Mutations in a minibinder against a clostridial peroxiredoxin

The target is a thioredoxin-dependent peroxiredoxin from Clostridia.

Target sequence: MIETGKKLPDFELLDDAGNTVTSEDLRGHKSILYFYPKDNTPGCTNEAVSFENAREELEKEGYQIIGVSKDSVDSHKRFKEKYLLNFTLLSDPELQLIKAMGVWVEKKMFGKKYFGVARTTFLIDENLKIDKVYPNVKPAGHGEEILKGIRSQQ

Starting binder sequence: GLQQKIEAVQKTYDEAVRKAKDKSVSEEEFAQALDRLLDAGIVLLDDLIARGGKYDPAAQAFKKFQDAVNDAPPDAEERYNQLMRALQ

Co-folded model of the target and the binder:
């Protein structure tokens, strides 16, 4: 996976409303960019809800929340409506950003290898530099974990 | 109904296990089988949550199984077995 101090790779993806979002749109803003496997599954839902619960406090710290998965724009729209999420979800079905960030990793199930998203959160500064990486994320309470981490750094 | 949703999960699970054992199945095709299992699982889990009551243990077991398919911890088969037992 991509390391702290590296520049956020260039990307162009659609958000949950069908609007184009590029890496340059993040310039000038602090961002929490988190990667998750699949909409509507329990862990991914808990993770998204934890970010929503912390969203206003994270915004007071100057951070916008952006979630990324391989799900479609329409899936993201329905996921946000179902769970009342109010932050951006980016659709990456061609694995453009997921691969560029190094979070498309080998997994094993029933003795067979396959590839999937490693649950990972990145803090991105206003100059598109990766400031911190949270690998191997446990979804429950993750939004609170990020908020506490940001506040402890002053 | 509920029984049809249970059977859909069982069918997709059995297919994913079969494809895992078949050396001719590509990694991409296997990932697609796991994705179909997750889709069937979302439908079943929503129904179990809506029913509540005696189905709450099954809903909890199923959450653990779905998380195992997504995050690939080593006990995915055991979580599936616990789910099926809870649905009986």

All structures and effects described here are computed predictions, and none has been verified by measurement.

The starting binder is the first template, meaning the best design so far, against which a variant is compared. The first variant carries V25Y and D46Y. V25, in a loop, touches target K112 and hydrogen bonds to it through the backbone, while D46 in helix 2 forms a salt bridge with target K82. In the prediction, these mutations leave binding about as it is, and the template stays. Y25 keeps the backbone bond, and Y46 lies against target K82 and hydrogen bonds to target Y83, which may offset the lost charge pair.

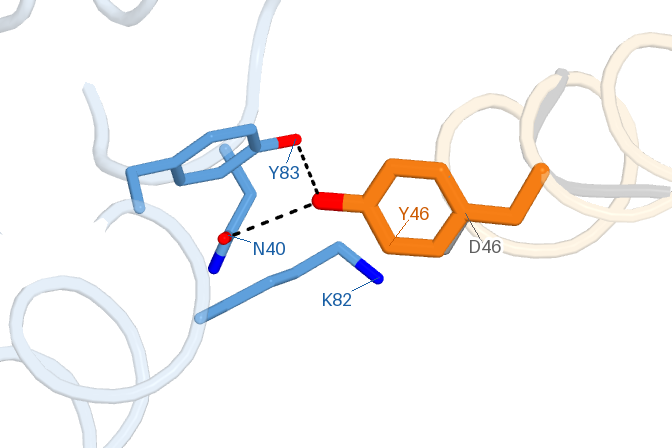
D46Y beside target N40, K82 and Y83, with the old side chain gray, the new one orange and target residues blue. The close-ups each come from a single predicted structure, whose polar contacts are dashed; the text goes by what most predictions agree on, which may be fewer bonds.

L34N changes a helix 2 leucine resting on target M109 and Y114, and D71L changes a helix 3 aspartate paired with target R119. Carrying both, the binder forms a predicted interaction far weaker than the template's, so neither is kept. It adopts a different pose, with N34 still against the same partners and the L71 backbone bonded to that of target G111. A polar amide probably suits the greasy methionine and tyrosine surface poorly, although D71L may contribute.

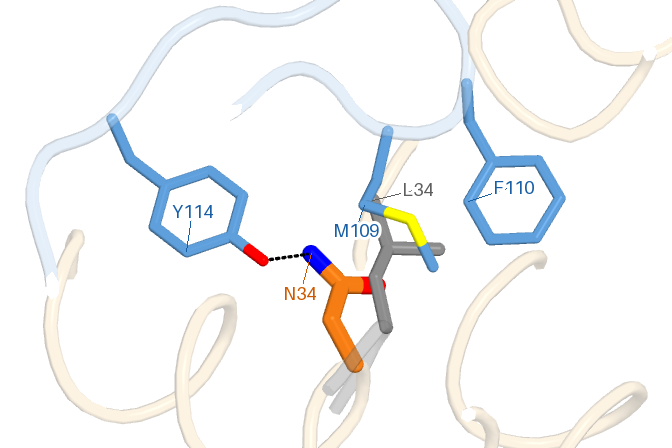
L34N near target M109, F110 and Y114, with the template superposed on the variant.

K19Q alters a helix 1 lysine that grazes target K112, and D67E lengthens a helix 3 aspartate bonded to the backbone of target G43. As modelled, the pair is close to a non-event for binding, and the template stands. Q19 remains marginal, E67 finds no stable partner, and the backbone of binder D22 gains a hydrogen bond to target K112. The bond to target G43 seems dispensable, or is compensated.

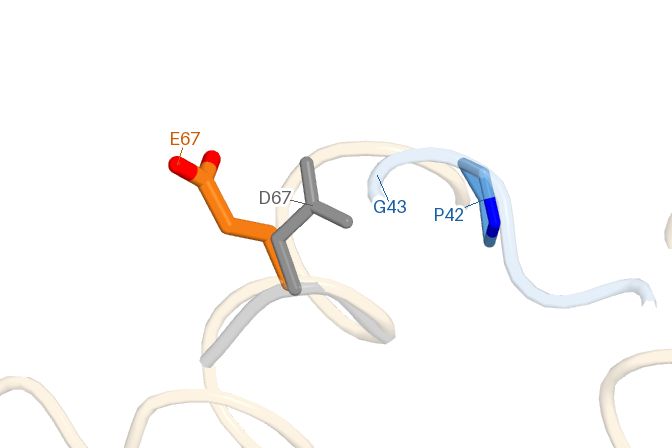
D67E beside target P42 and G43.

A68V in helix 3 and A76F in helix 4 enlarge two alanines near target M109, which A68 only brushes and A76 contacts directly. These mutations have a roughly neutral influence on predicted binding and are not retained. V68 stays peripheral, while F76 reaches target F110 as well as M109. There appears to be room for a ring here, but little reward.

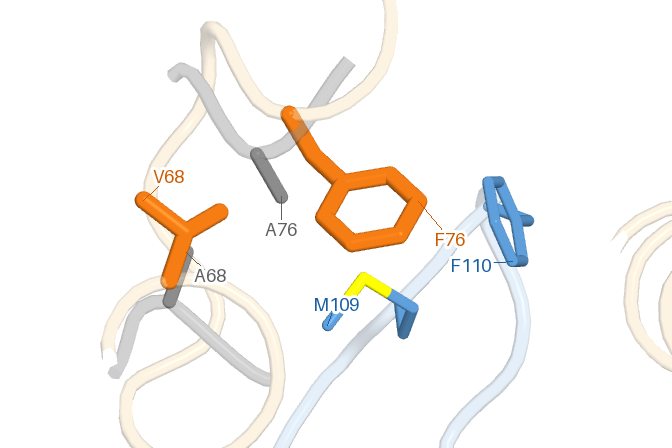
A76F and A68V with target M109 and F110.

V17I changes a helix 1 contact with target F110, and L45I changes a helix 2 contact with target P42. The pair is expected to have almost no effect on binding, leaving the template in place. I17 still meets target F110, now joined by binder L34, while I45 nearly loses target P42. These small shifts in hydrophobic packing may cancel.

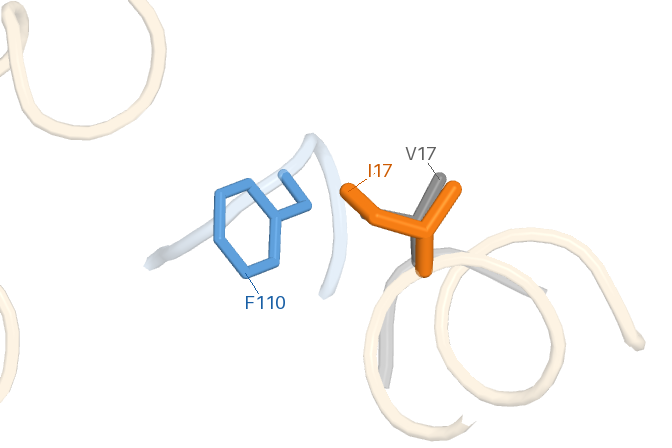
V17I next to target F110.

The next variant combines A20H and N70Y. A20 in helix 1 sits against target F110 and K112. N70 in helix 3 touches target P37 and T41, hydrogen bonds to that threonine, and bonds through its backbone to target K107. Computed for this pair: much weaker binding, so it is dropped. Y70 trades target T41 for K38, H20 touches only target K112, and binder V17 and F30 also come off target F110. Either bulky ring could be prying the surfaces apart.

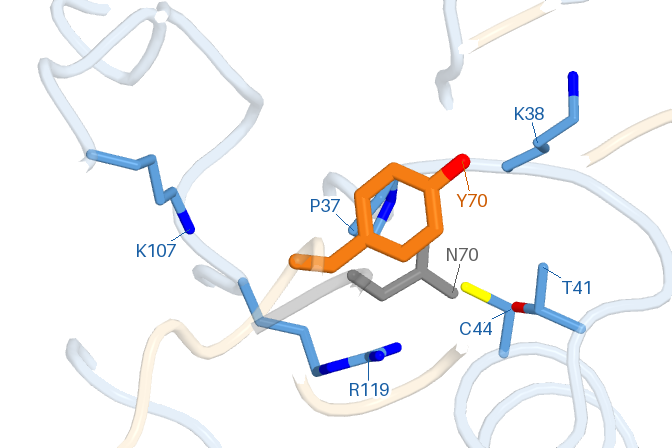
N70Y among target P37, K38, T41, C44, K107 and R119.

N70I replaces the same asparagine, alongside D35Q in helix 2, where the aspartate forms salt bridges with target K38 and K70. These mutations leave modelled binding essentially as it is and are not carried forward. Q35 hydrogen bonds to target K38. I70 keeps the packing and the backbone bond but cannot hydrogen bond to target T41. Binder D71 and A72 lose target R119 and K107, respectively. Fit against target P37 and T41 may matter more at position 70 than polarity.

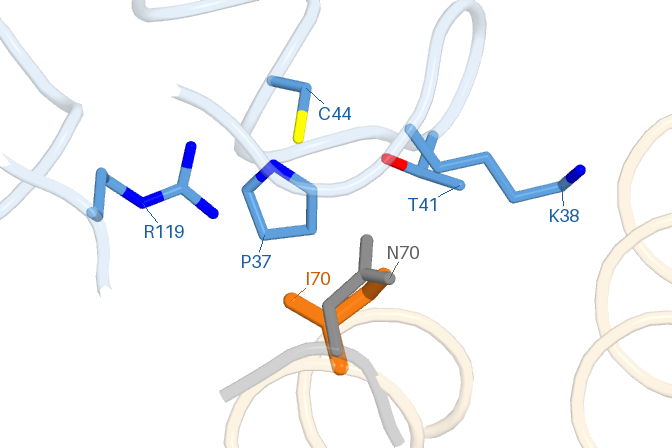
N70I among target P37, K38, T41, C44 and R119.

Y13F removes the hydroxyl from a helix 1 residue lying on target F110, and A72L enlarges a loop residue touching target K107. With both, the predicted interaction is far weaker than that of the template, which stays. The binder cannot be placed reliably, so there are no contacts to explain the result. Leucine may crowd the loop, but an effect of the missing hydroxyl cannot be excluded.

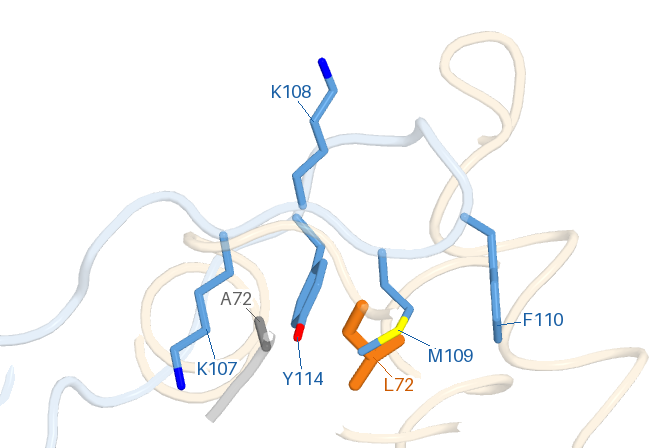
A72L, superposed on the template's pose, near target K107, K108, M109, F110 and Y114.

L38M changes a helix 2 leucine that leans on target K38, and D67S shortens the aspartate bonded to the backbone of target G43. Judging by the prediction, this is largely a non-event for binding, and neither is adopted. M38 touches both K38 and T41 of the target, while S67 has no lasting contact. Flexible methionine seems to fit, and position 67 again looks tolerant.

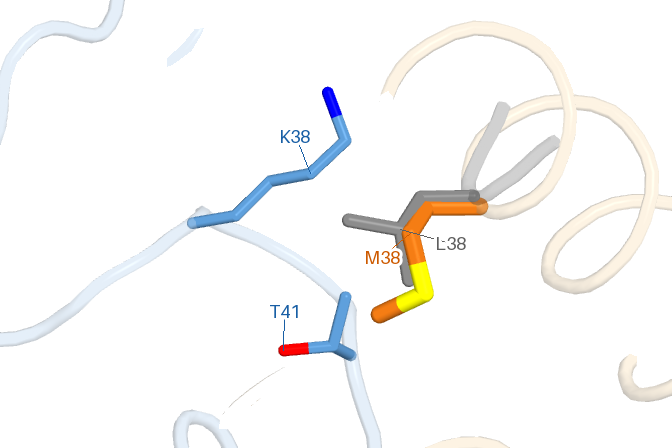
L38M beside target K38 and T41.

I42R puts a charge in helix 2 where isoleucine covers target N40 and T41. It comes with V69F in helix 3, where valine skims target M109 and Y114. Together they disfavor predicted binding and are discarded. F69 contacts target M109, but R42 retains only target N40. Binder D35 loses its salt bridge to target K38, D67 its bond to target G43, and N70 its packing on target T41. Arginine may be unwelcome near the target lysine, or the added ring may displace helix 3.

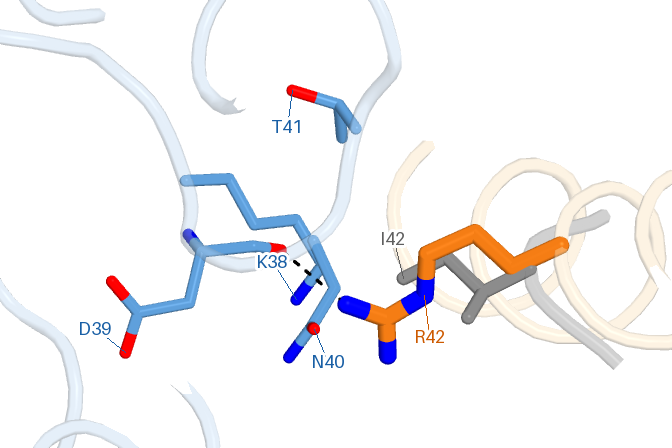
I42R with target K38, D39, N40 and T41.

T12H and V17M both lie in helix 1, where T12 has no regular target contact and V17 touches target F110. They have little effect on computed binding, and the template is unchanged. H12 remains uninvolved and M17 still meets the target ring. Together with the earlier isoleucine, this suggests that position 17 accepts several hydrophobic shapes.

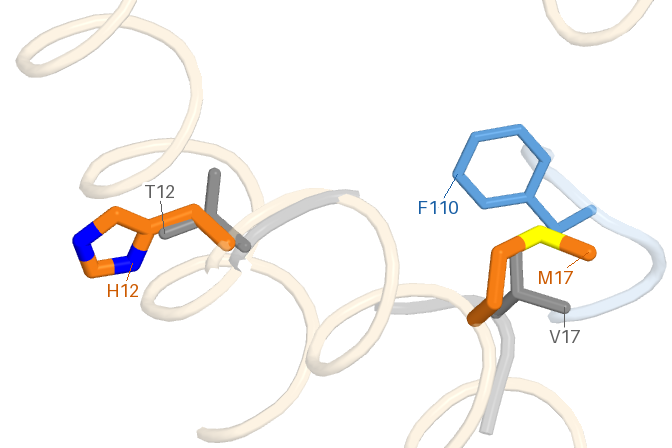
V17M and T12H with target F110.

F30A removes a helix 2 ring nestled among target M109, F110, K112 and Y114, while A76Q makes a contact with target M109 polar. Computed for these mutations: far weaker binding, and the template holds. Neither new residue keeps a stable contact, the pose shifts, and binder A20 and V25 let go of target F110 and K112, respectively. Loss of an aromatic anchor is the likeliest cause, though it is not separated from A76Q.

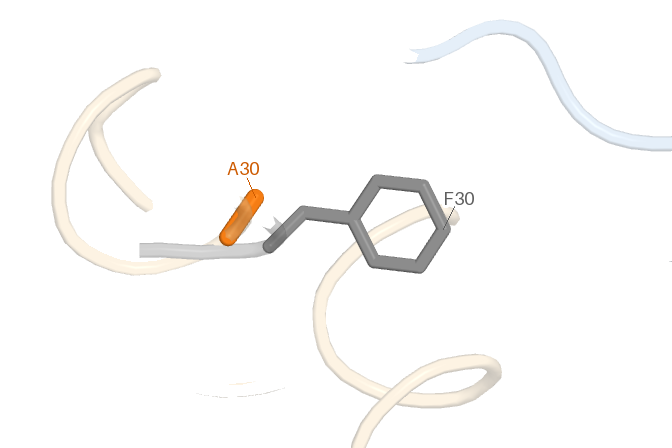
F30A, with the template superposed on the variant.

Q66M changes a helix 3 glutamine lying against target P42, and A72G trims the loop alanine touching target K107. These mutations in the binder are predicted to strengthen binding, and the variant becomes the template. M66 spans target T41 and P42, while G72 merely brushes target M109. Methionine plausibly suits the threonine methyl and proline ring better than an amide does, and glycine may relax the loop. Either could account for the gain.

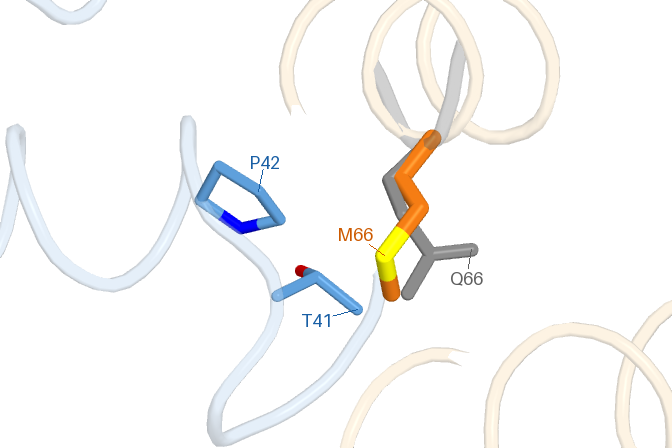
Q66M beside target T41 and P42.

On this template, V17M is paired with L34S. The valine contacts target F110, and the leucine contacts target M109 and Y114. Carrying the pair, the binder forms a weaker modelled interaction than the template does, so both are left behind. The new residues keep these partners, but in a different pose. Since V17M is tolerated in an earlier variant, suspicion falls on serine, which, like asparagine, takes hydrophobic surface away from position 34.

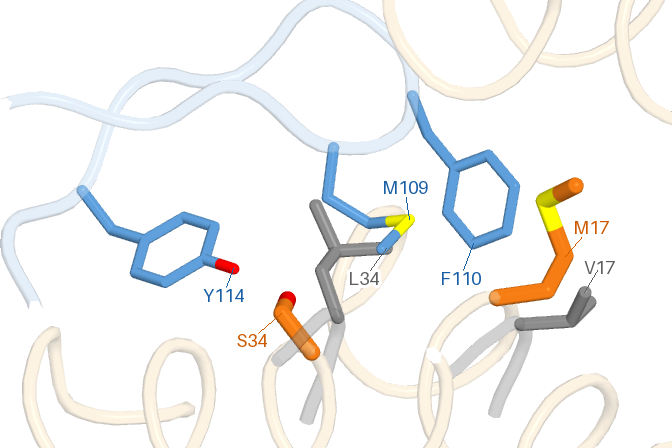
L34S and V17M near target M109, F110 and Y114, with the template superposed on the variant.

L38Y and D39T change helix 2 neighbors that hold target K38, by packing and by a salt bridge respectively. As predicted here, the pair is a large loss for binding and is not kept. Y38 touches target K38 and T41, T39 has no firm partner, and binder I42 comes off target T41. Methionine at 38 reaches the same residues without apparent cost, so the trouble is probably the rigid ring, the missing negative charge, or both.

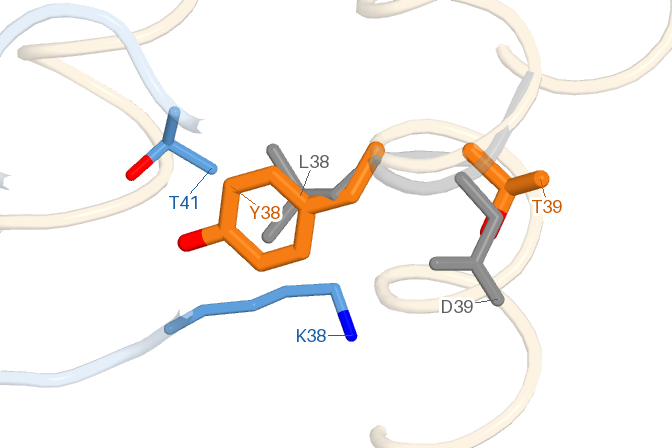
L38Y and D39T with target K38 and T41.

L2I changes a helix 1 residue with no consistent target contact. N70Q extends the asparagine that, in this template, touches target P37 and hydrogen bonds to target T41 and K107. Their influence on expected binding is about neutral, and the template remains. I2 stays out of contact, Q70 preserves those interactions and also lies against target T41, and binder L34 reaches target F110. The longer amide seems to do much the same job.

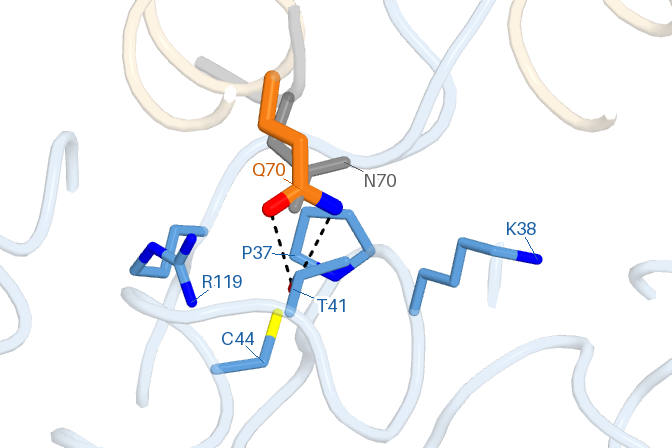
N70Q among target P37, K38, T41, C44 and R119.

F62L in helix 3 and P73L in the following loop replace residues that make no persistent contact with the target. The pair improves predicted binding and is carried forward. L62 still has no target partner, and L73 only grazes target M109. Binder L34 gains target F110, while L45 loses target P42 and V69 loses a backbone bond to target Y114. These contacts do not explain the gain, which may come from altered helix packing or loop flexibility.

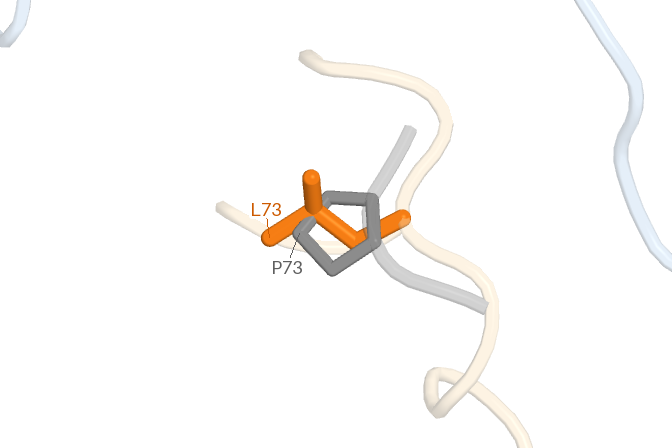
P73L in the binder loop.

This variant is the best design overall. It carries F62L, Q66M, A72G and P73L, has a confidently modelled interface, and is predicted to bind far better than the starting binder.

Final binder sequence: GLQQKIEAVQKTYDEAVRKAKDKSVSEEEFAQALDRLLDAGIVLLDDLIARGGKYDPAAQALKKFMDAVNDGLPDAEERYNQLMRALQ

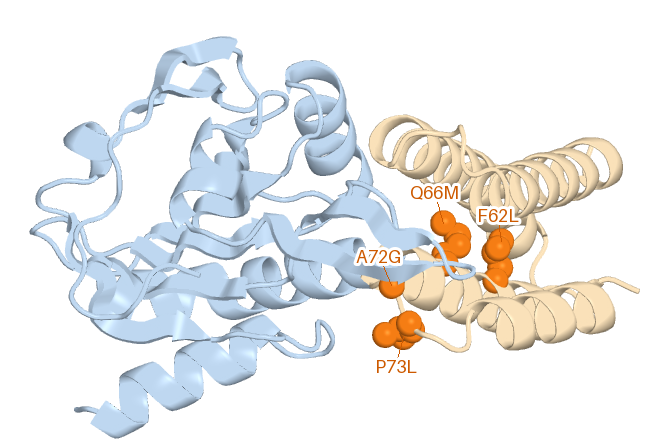
The final complex, with the target pale blue, the binder pale orange and side chains that differ from the start as orange spheres.

The predictions favor a binder that wraps target M109, F110 and Y114 in hydrophobic side chains. An aromatic F30 and an aliphatic L34 appear central, supported by binder Y13, A16, V17, A20, A31 and A76, with some latitude in size at 17 and 76. At a second patch, binder I42 covers target N40 and T41, and M66 covers target P42. Binder position 70 accepts asparagine, glutamine or isoleucine, all of which stay against target P37 and T41. Target K38 is met by leucine or methionine at binder position 38 and by the acidic D35 and D39, although glutamine is tolerated at 35. The polar contacts of binder D46, D67 and D71 look more replaceable.

The predicted gains come in pairs, M66 with G72 and L62 with L73, each combining a helix 3 mutation with one in the following loop. The predictions argue against a polar residue at binder position 34 and against removing the ring at 30. With less certainty, because each is seen only alongside another mutation, they also discourage rings at 20, 38 or 70, leucine at 72, arginine at 42 and loss of the acid at 39.